# Designing a minibinder against a DUF4123 protein

The target is a DUF4123 domain-containing protein from Rhodobacterales.

Target sequence: MPRYALIDAARDPRLYALIQTEPDAACLFGGVIDPVLAPAAPYILPIRPQTRFKQAFQAHGWLALWGISCFADAPLMEVRRQLRKSLQAILPDGRVGLFRFYDPRVFVPMMQAASDADIAPWFGPITDYWSPHPETGATLRFLRSGDGTLRTQEMSAPRTARMVQAKPGSRTG

Starting minibinder sequence: MLREVRITVAVPFLFVEEDDNGGKRPKEETVEFTMTVPVDLDDEEELDELQKAFRRAAFEAILKGRR

A model of the two together, with the target as the first chain:
Amino acid sequence: MPRYALIDAARDPRLYALIQTEPDAACLFGGVIDPVLAPAAPYILPIRPQTRFKQAFQAHGWLALWGISCFADAPLMEVRRQLRKSLQAILPDGRVGLFRFYDPRVFVPMMQAASDADIAPWFGPITDYWSPHPETGATLRFLRSGDGTLRTQEMSAPRTARMVQAKPGSRTG
Amino acid sequence: MLREVRITVAVPFLFVEEDDNGGKRPKEETVEFTMTVPVDLDDEEELDELQKAFRRAAFEAILKGRR
């Protein structure tokens, strides 16, 4: 099942350039992207093995809160269409803004607070959302059960210091 | 003992403004949702549940405006 990253280019000054190395990356903004807005925009891209993006995202970007990921048995542009449904909100004061739900500091508390009914439209072709926990670094998975209940799974411990490997060449010989 | 507690949920948004030439520019703004409610501070579970309930209400307001 394809995995996609939804990435906030504004999170790191070098991230926009990294996103541009991915040929399939698509901005969530509609129409022709103003160059002034492009480095602040959210991008959806497939996570493919052995790319510079995947390596950086796994090694650093996940815990640096570059964004979230999801799984969908659907092509990128269908996933983009789904995610765009969540991008704009009319606030109680009447202003229309871009809701930065792809920021894990927003996404995790939102998903933990959402009722099953409020969150159901977020899925469509998306089977599950994954996010780092913004405070602990634990990997969280959000999915809908067959009865429509939103479930949260803690998939793994926070990414912390790696176990020290035995040093190569420490043998006397 | 009952004390008035201010609960704030801060949500980052991006607004797009139009300049004099019709060009677009981003404006990052944190939208704050705030309420003040009496709480028994000796009841830590009550405070925690109120914070969760208000966070839910703030996100519900945003989700109702979803387009």
């Amino acid at each position: 099942m394809p995995r996609y990253a939804l990435i906030d280019a504004a999170r790191d000054p070098r991230l926009y350039a990294l996103i541009q190395t991915e040929p399939d990356a698509a901005c969530l903004f509609g129409g022709v992207i103003d160059p002034v807005l492009a480095p602040a925009a959210p991008y959806i891209l497939p996570i493919r093995p052995q790319t510079r993006f995947k390596q950086a995202f796994q090694a650093h970007g996940w815990l640096a809160l570059w964004g979230i990921s999801c799984f969908a048995d659907a092509p990128l542009m269908e996933v983009r269409r789904q995610l765009r449904k969540s991008l704009q909100a009319i606030l109680p004061d009447g202003r229309v803004g871009l809701f930065r739900f792809y920021d894990p500091r927003v996404f995790v508390p939102m998903m933990q607070a959402a009722s099953d009914a409020d969150i159901a439209p977020w899925f469509g072709p998306i089977t599950d959302y994954w996010s780092p926990h913004p405070e602990t670094g634990a990997t969280l998975r959000f999915l809908r059960s067959g009865d429509g209940t939103l479930r949260t799974q803690e998939m793994s411990a926070p990414r912390t210091a790696r176990m020290v490997q035995a040093k190569p060449g420490s043998r006397t010989g | 003992m009952l004390r008035e507690v201010r609960i704030t949920v801060a949500v980052p948004f991006l607004f797009v403004e139009e300049d004099d030439n019709g060009g677009k520019r981003p404006k990052e703004e944190t939208v704050e949702f705030t309420m003040t409610v009496p709480v028994d501070l000796d009841d830590e579970e009550e405070l925690d549940e109120l914070q969760k309930a208000f966070r839910r209400a703030a996100f519900e307001a945003i989700l109702k405006g979803r387009r």

All structures and effects described here come from computational prediction, not from measurement.

## The binder's two strands

The first design makes the edit F13L, and the predicted effect is negative. In the starting binder, F13 sits on the first strand and rests against the target's L91, G97, L98 and F99. With leucine there, the binder can no longer be placed reliably. Leucine is still hydrophobic, so this patch may need the breadth of an aromatic ring. The starting sequence remains the current lead.

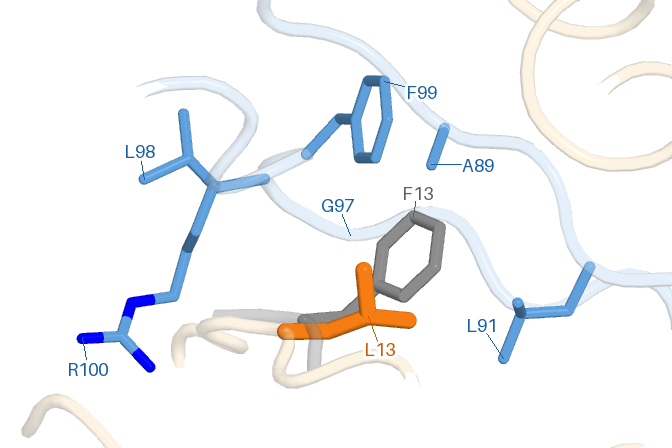
F13L beside target residues L91, G97, L98 and F99, with the old side chain in gray, the new one in orange and the target's residues in blue. Only one of the repeated predictions is pictured each time, with dashes for its possible hydrogen bonds; the description keeps to bonds found in a majority of the models.

On the second strand, E28D has a neutral predicted effect. E28 only grazes the target's A10 and R100, while the shorter aspartate forms a salt bridge with R100. Charge pairs at a protein surface often gain little over contact with water, which may be the case here. The edit is not kept.

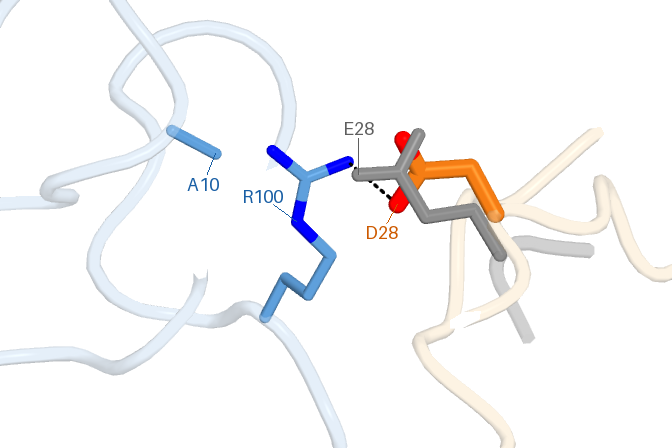
E28D with the target's A10 and R100.

Combining E28F with G65N gives a positive predicted effect. Where glutamate hardly reached the target, F28 lies against its A10, A40 and R100, a plausible fit for a ring that can cover small alanines and the flat end of an arginine. At the end of the binder's helix, N65 keeps glycine's backbone hydrogen bond to the target's I90 and adds packing against it. Either edit could be responsible, and both enter the current lead.

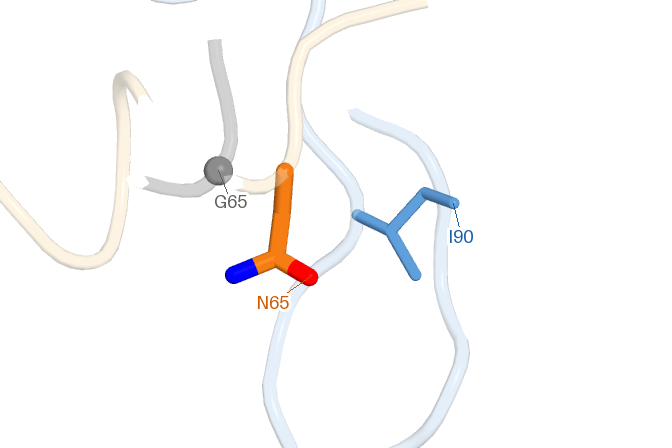
G65N next to the target's I90.

The predicted effect of E29P with V31L, both on the second strand, is negative. In the current lead, E29 forms a salt bridge with the target's R95 and V31 touches its L91. The edited binder has no dependable placement. Proline removes the charge and lacks the backbone NH that strands use to pair, making it a reasonable suspect, although the larger leucine could also contribute.

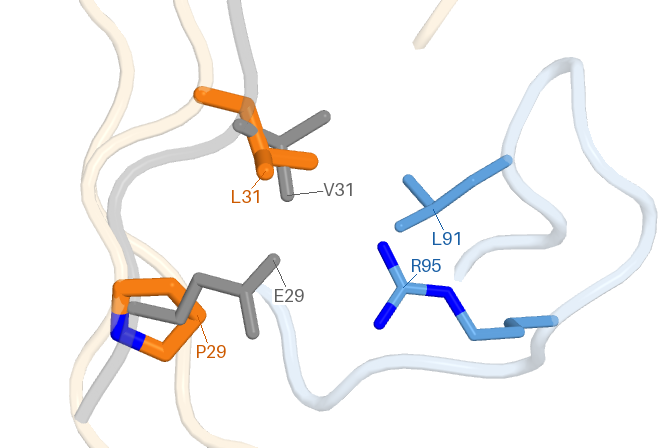
V31L and E29P near the target's L91 and R95.

For K24L, the prediction is essentially unchanged. K24, on the second strand, only brushes the target's D34 and V36, and leucine settles against D34. A hydrocarbon side chain has little to offer an aspartate, which may explain why the closer contact earns nothing. K24 stays.

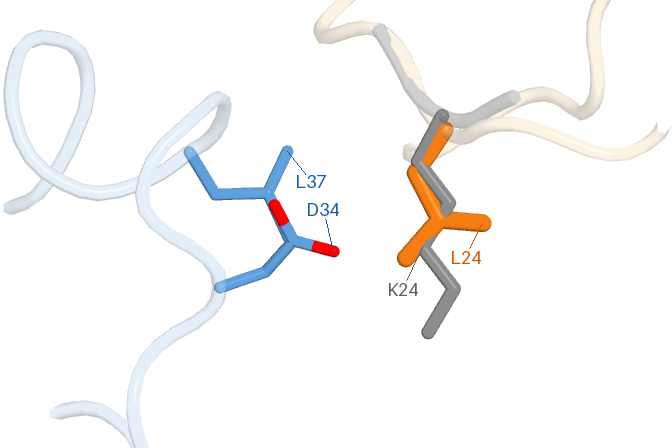
K24L with the target's D34 and L37.

F15E together with I62V has a negative predicted effect. F15, on the first strand, covers the target's L91, R95, V96 and G97, while I62 reaches from the helix to the target's F99. After the edits, the binder's position is too uncertain to read contacts from. One puts a charge on a largely nonpolar surface and the other trims a hydrophobic side chain, so either could do the damage.

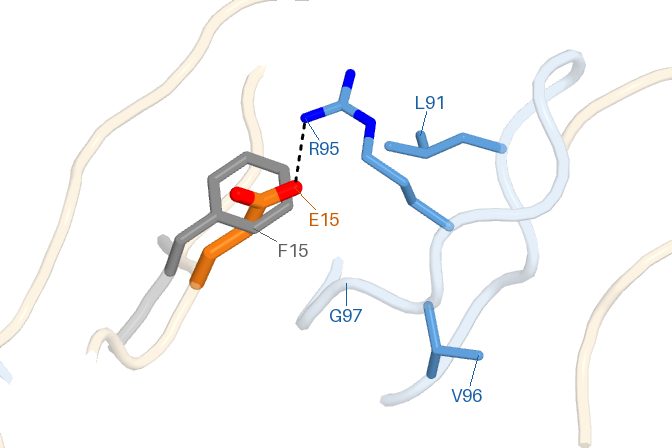
F15E facing the target's L91, R95, V96 and G97.

Back on the second strand, R25Y comes out neutral. Arginine and tyrosine alike make only glancing contact with the target's V36 and L37, so the ring seems to find little to cover. The binder's R55 picks up the target's P109, but the current lead stands.

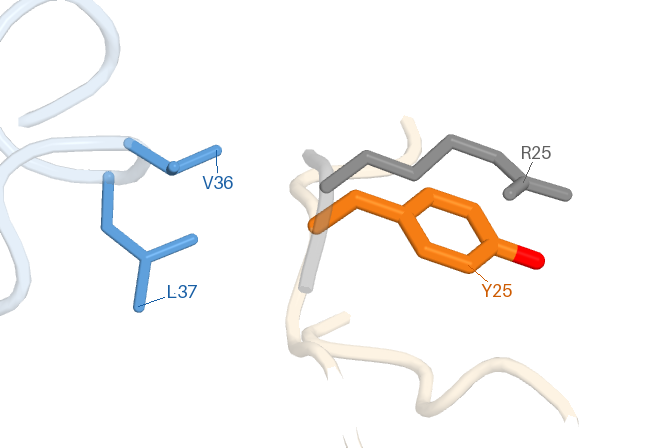
R25Y near the target's V36 and L37.

## Around the target's R100 and L91

The next design pairs P12E with G23N, and its predicted effect is positive. P12, on the first strand, had a backbone hydrogen bond to the target's R100 and packed against its V106. E12 instead lies along R100 and forms a salt bridge with it, despite sitting near the target's negatively charged D103. The binder's V11 takes over the contact with V106.

Position 23 makes no lasting contact as either glycine or asparagine. That points toward E12, though this design alone cannot separate the edits. Both are carried forward.

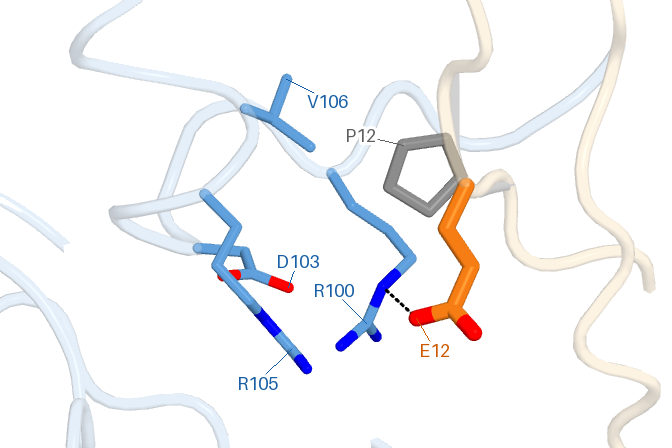
P12E among the target's R100, D103, R105 and V106.

With F15Q and E29Q, the predicted effect is negative. Of the target surface that F15 covered, from L91 to G97, Q15 holds only L91. Q29 gives up the salt bridge to the target's R95 and merely skims L91. The binder's V31 gains the target's P92, but that apparently cannot make up for losing a ring and a charge pair together.

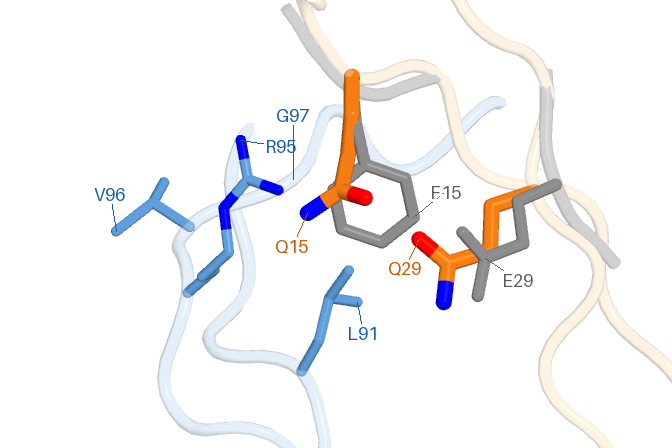
F15Q and E29Q beside the target's L91, R95, V96 and G97.

At the end of the helix, N65W produces a positive predicted effect. The backbone hydrogen bond to the target's I90 survives, and the tryptophan extends onto its L91 and P92. Leucine and proline offer good nonpolar surfaces for a broad ring, which likely explains the gain. Other contacts shift too: the binder's F33 leaves P92, while its R66 meets the target's W122. W65 joins the current lead.

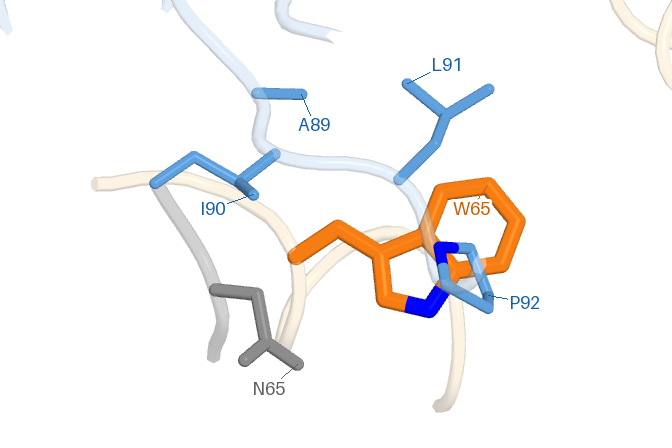
N65W with the target's A89, I90, L91 and P92.

The predicted effect of F15N plus V31M is strongly negative. The small, polar N15 barely reaches the target's L91, R95, V96 and G97, all of which F15 covered, and the binder's F28 loses the target's A40. M31 packs against the target's P92, where valine only grazed L91. Every design that replaces F15 has fallen behind, which suggests the ring matters, although each also carries a second edit.

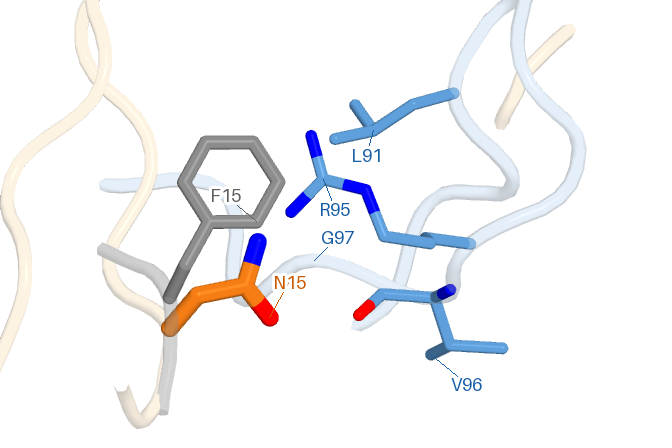
F15N opposite the target's L91, R95, V96 and G97.

Restoring proline with E12P has a negative predicted effect. P12 packs against the target's R100 and V106, displacing the binder's V11 from the latter, but it cannot form a salt bridge. Since N23 is still present, this design isolates the benefit of E12. Pairing with R100 appears to be worth the nearness of the target's D103, and glutamate may also suit a strand better than proline does.

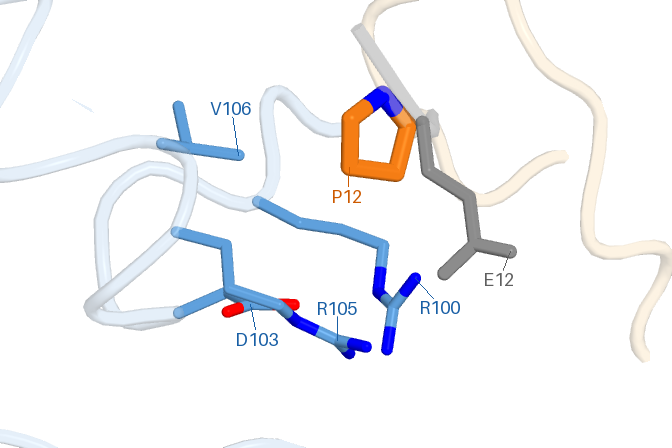
E12P with the target's R100, D103, R105 and V106.

For F13Y, the predicted effect is positive, and the design becomes the current lead. Tyrosine rests on the same target residues as phenylalanine did: L91, L98 and F99. No hydrogen bond appears for the new hydroxyl, and a few contacts elsewhere fade, so the contacts do not explain the gain. Together with the leucine result, it does fit a preference for an aromatic ring here.

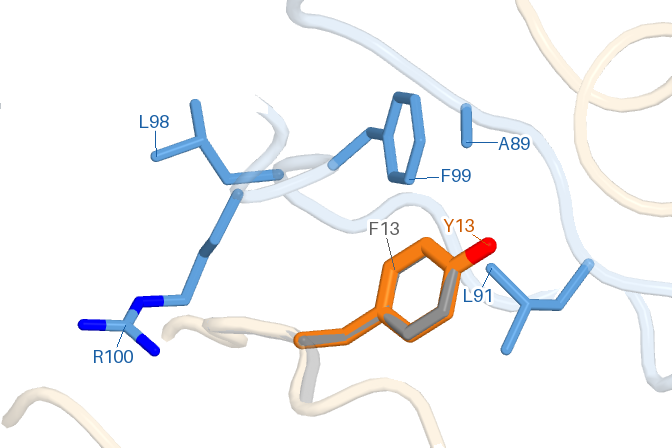
F13Y against the target's L91, L98 and F99.

## The helix and its tail

E60R and R66Y together give a negative predicted effect. On the helix, R60 removes a negative charge near the target's D118 and hydrogen bonds to the backbone of its A113, which looks favorable. In the tail, however, R66 had hydrogen bonded to the target's S86 and packed against S86, F99 and W122, and Y66 retains only W122. The binder's V11 also loses F99. The cost cannot be assigned to either edit alone.

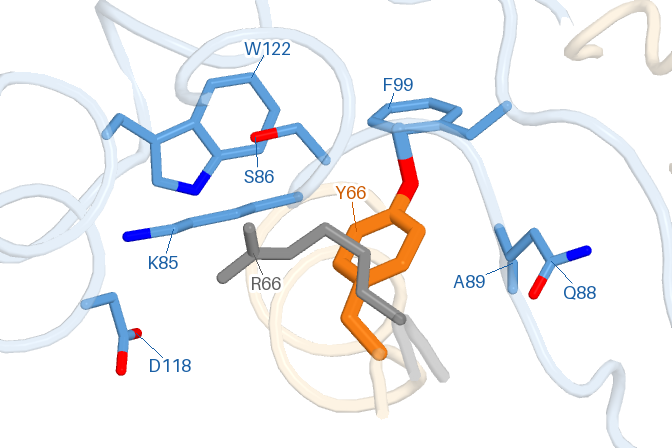
R66Y near the target's S86, F99 and W122.

W65Y comes with a strongly negative predicted effect. Tyrosine only skims the target's A89 and I90, losing both the packing on L91 and P92 and the backbone hydrogen bond to I90. The binder's Y13 also slips off the target's L98. Being aromatic is evidently not enough at position 65, where the size and shape of tryptophan's fused rings seem to count.

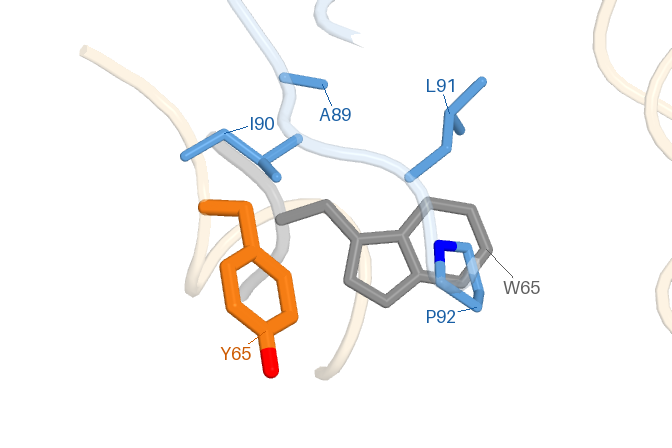
W65Y with the target's A89, I90, L91 and P92.

Returning to asparagine with W65N is also strongly negative in the prediction. N65 keeps the backbone hydrogen bond to the target's I90 and packs against it, yet falls short of L91 and P92, and the binder's Y13 again loses the target's L98. Because the design suffers with that hydrogen bond intact, tryptophan's packing is the likelier source of its advantage. W65 stays.

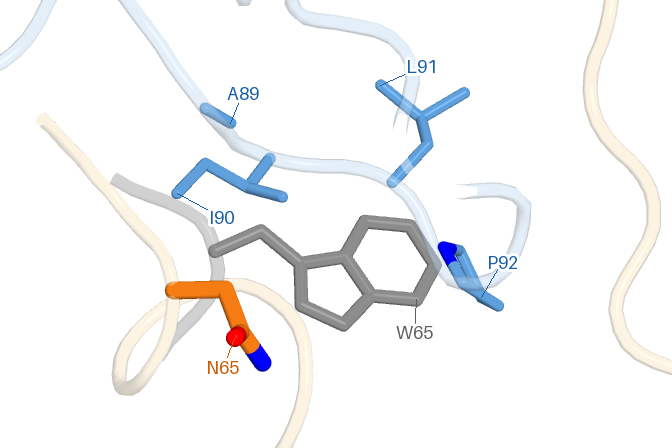
W65N beside the target's A89, I90, L91 and P92.

The predicted effect of R66T is neutral. Threonine still touches the target's S86 but gives up the hydrogen bond to it, along with the reach to F99 and W122, while the binder's Y13 gains the target's A89. Arginine's contacts therefore seem dispensable, and their loss is probably not the whole story behind the result for E60R with R66Y. The current lead keeps R66.

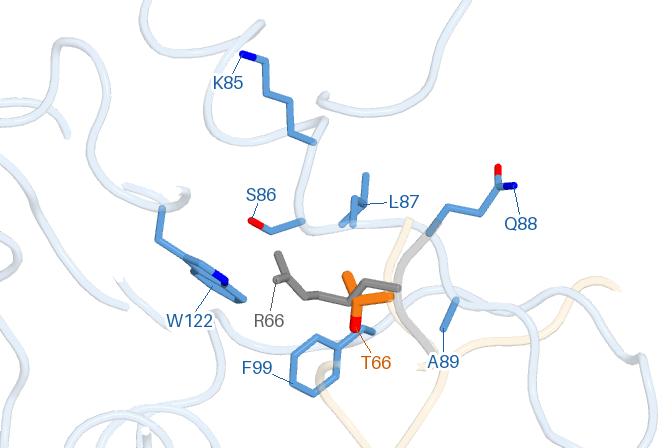
R66T with the target's S86, F99 and W122.

## The first strand along the target's L98

L14Q leaves the prediction about where it was. L14 packs against the target's F29, L98 and R100 and makes a backbone hydrogen bond to L98. Glutamine keeps all of this except F29, and adds hydrogen bonds to the target's R100 and the backbone of its A40, while the binder's F28 loses A40. The polar gains may simply offset the lost packing, and the edit is not adopted.

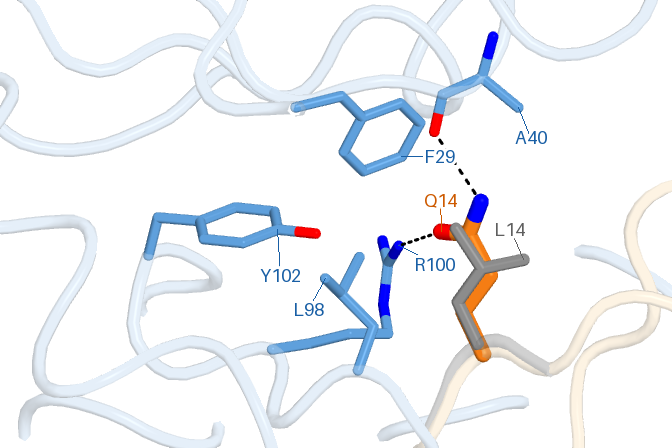
L14Q among the target's F29, A40, L98 and R100.

## The whole interface

The best design overall is the one made by F13Y, which differs from the start by P12E, F13Y, G23N, E28F and G65W. It is predicted to be far better than the starting binder, and its interface is modelled with confidence.

Final sequence: MLREVRITVAVEYLFVEEDDNGNKRPKFETVEFTMTVPVDLDDEEELDELQKAFRRAAFEAILKWRR

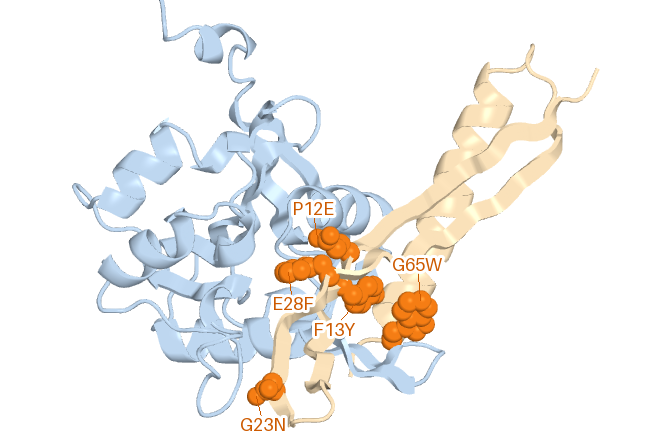
The final complex, with the target in pale blue, the binder in pale orange and side chains that differ from the start as orange spheres.

The predictions favor a binder that surrounds the target's strands, from I90 to F99, with aromatic side chains. Tryptophan at binder position 65 covers the target's L91 and P92, tyrosine at 13 lies on L91, L98 and F99, and phenylalanine at 15 spans L91 and R95 to G97. Backbone hydrogen bonds from binder positions 14, 65 and 67 meet the target's L98, I90 and Q88, while the helix sets F59, I62 and L63 against the target's F99, P109, M110 and W122.

Beside this core, the predictions favor glutamate at binder position 12, paired with the target's R100. F28 on the target's A10, A40 and R100, and E29 paired with its R95, also look worth keeping, though their individual contributions are unproven. Binder positions 14, 24, 25 and 66 each tolerate a quite different side chain.

The edits to avoid are leucine at 13, proline at 12, and tyrosine or asparagine in place of W65. Polar side chains at 15 and loss of the charge at 29 are probably best avoided too, although both appear only alongside other edits.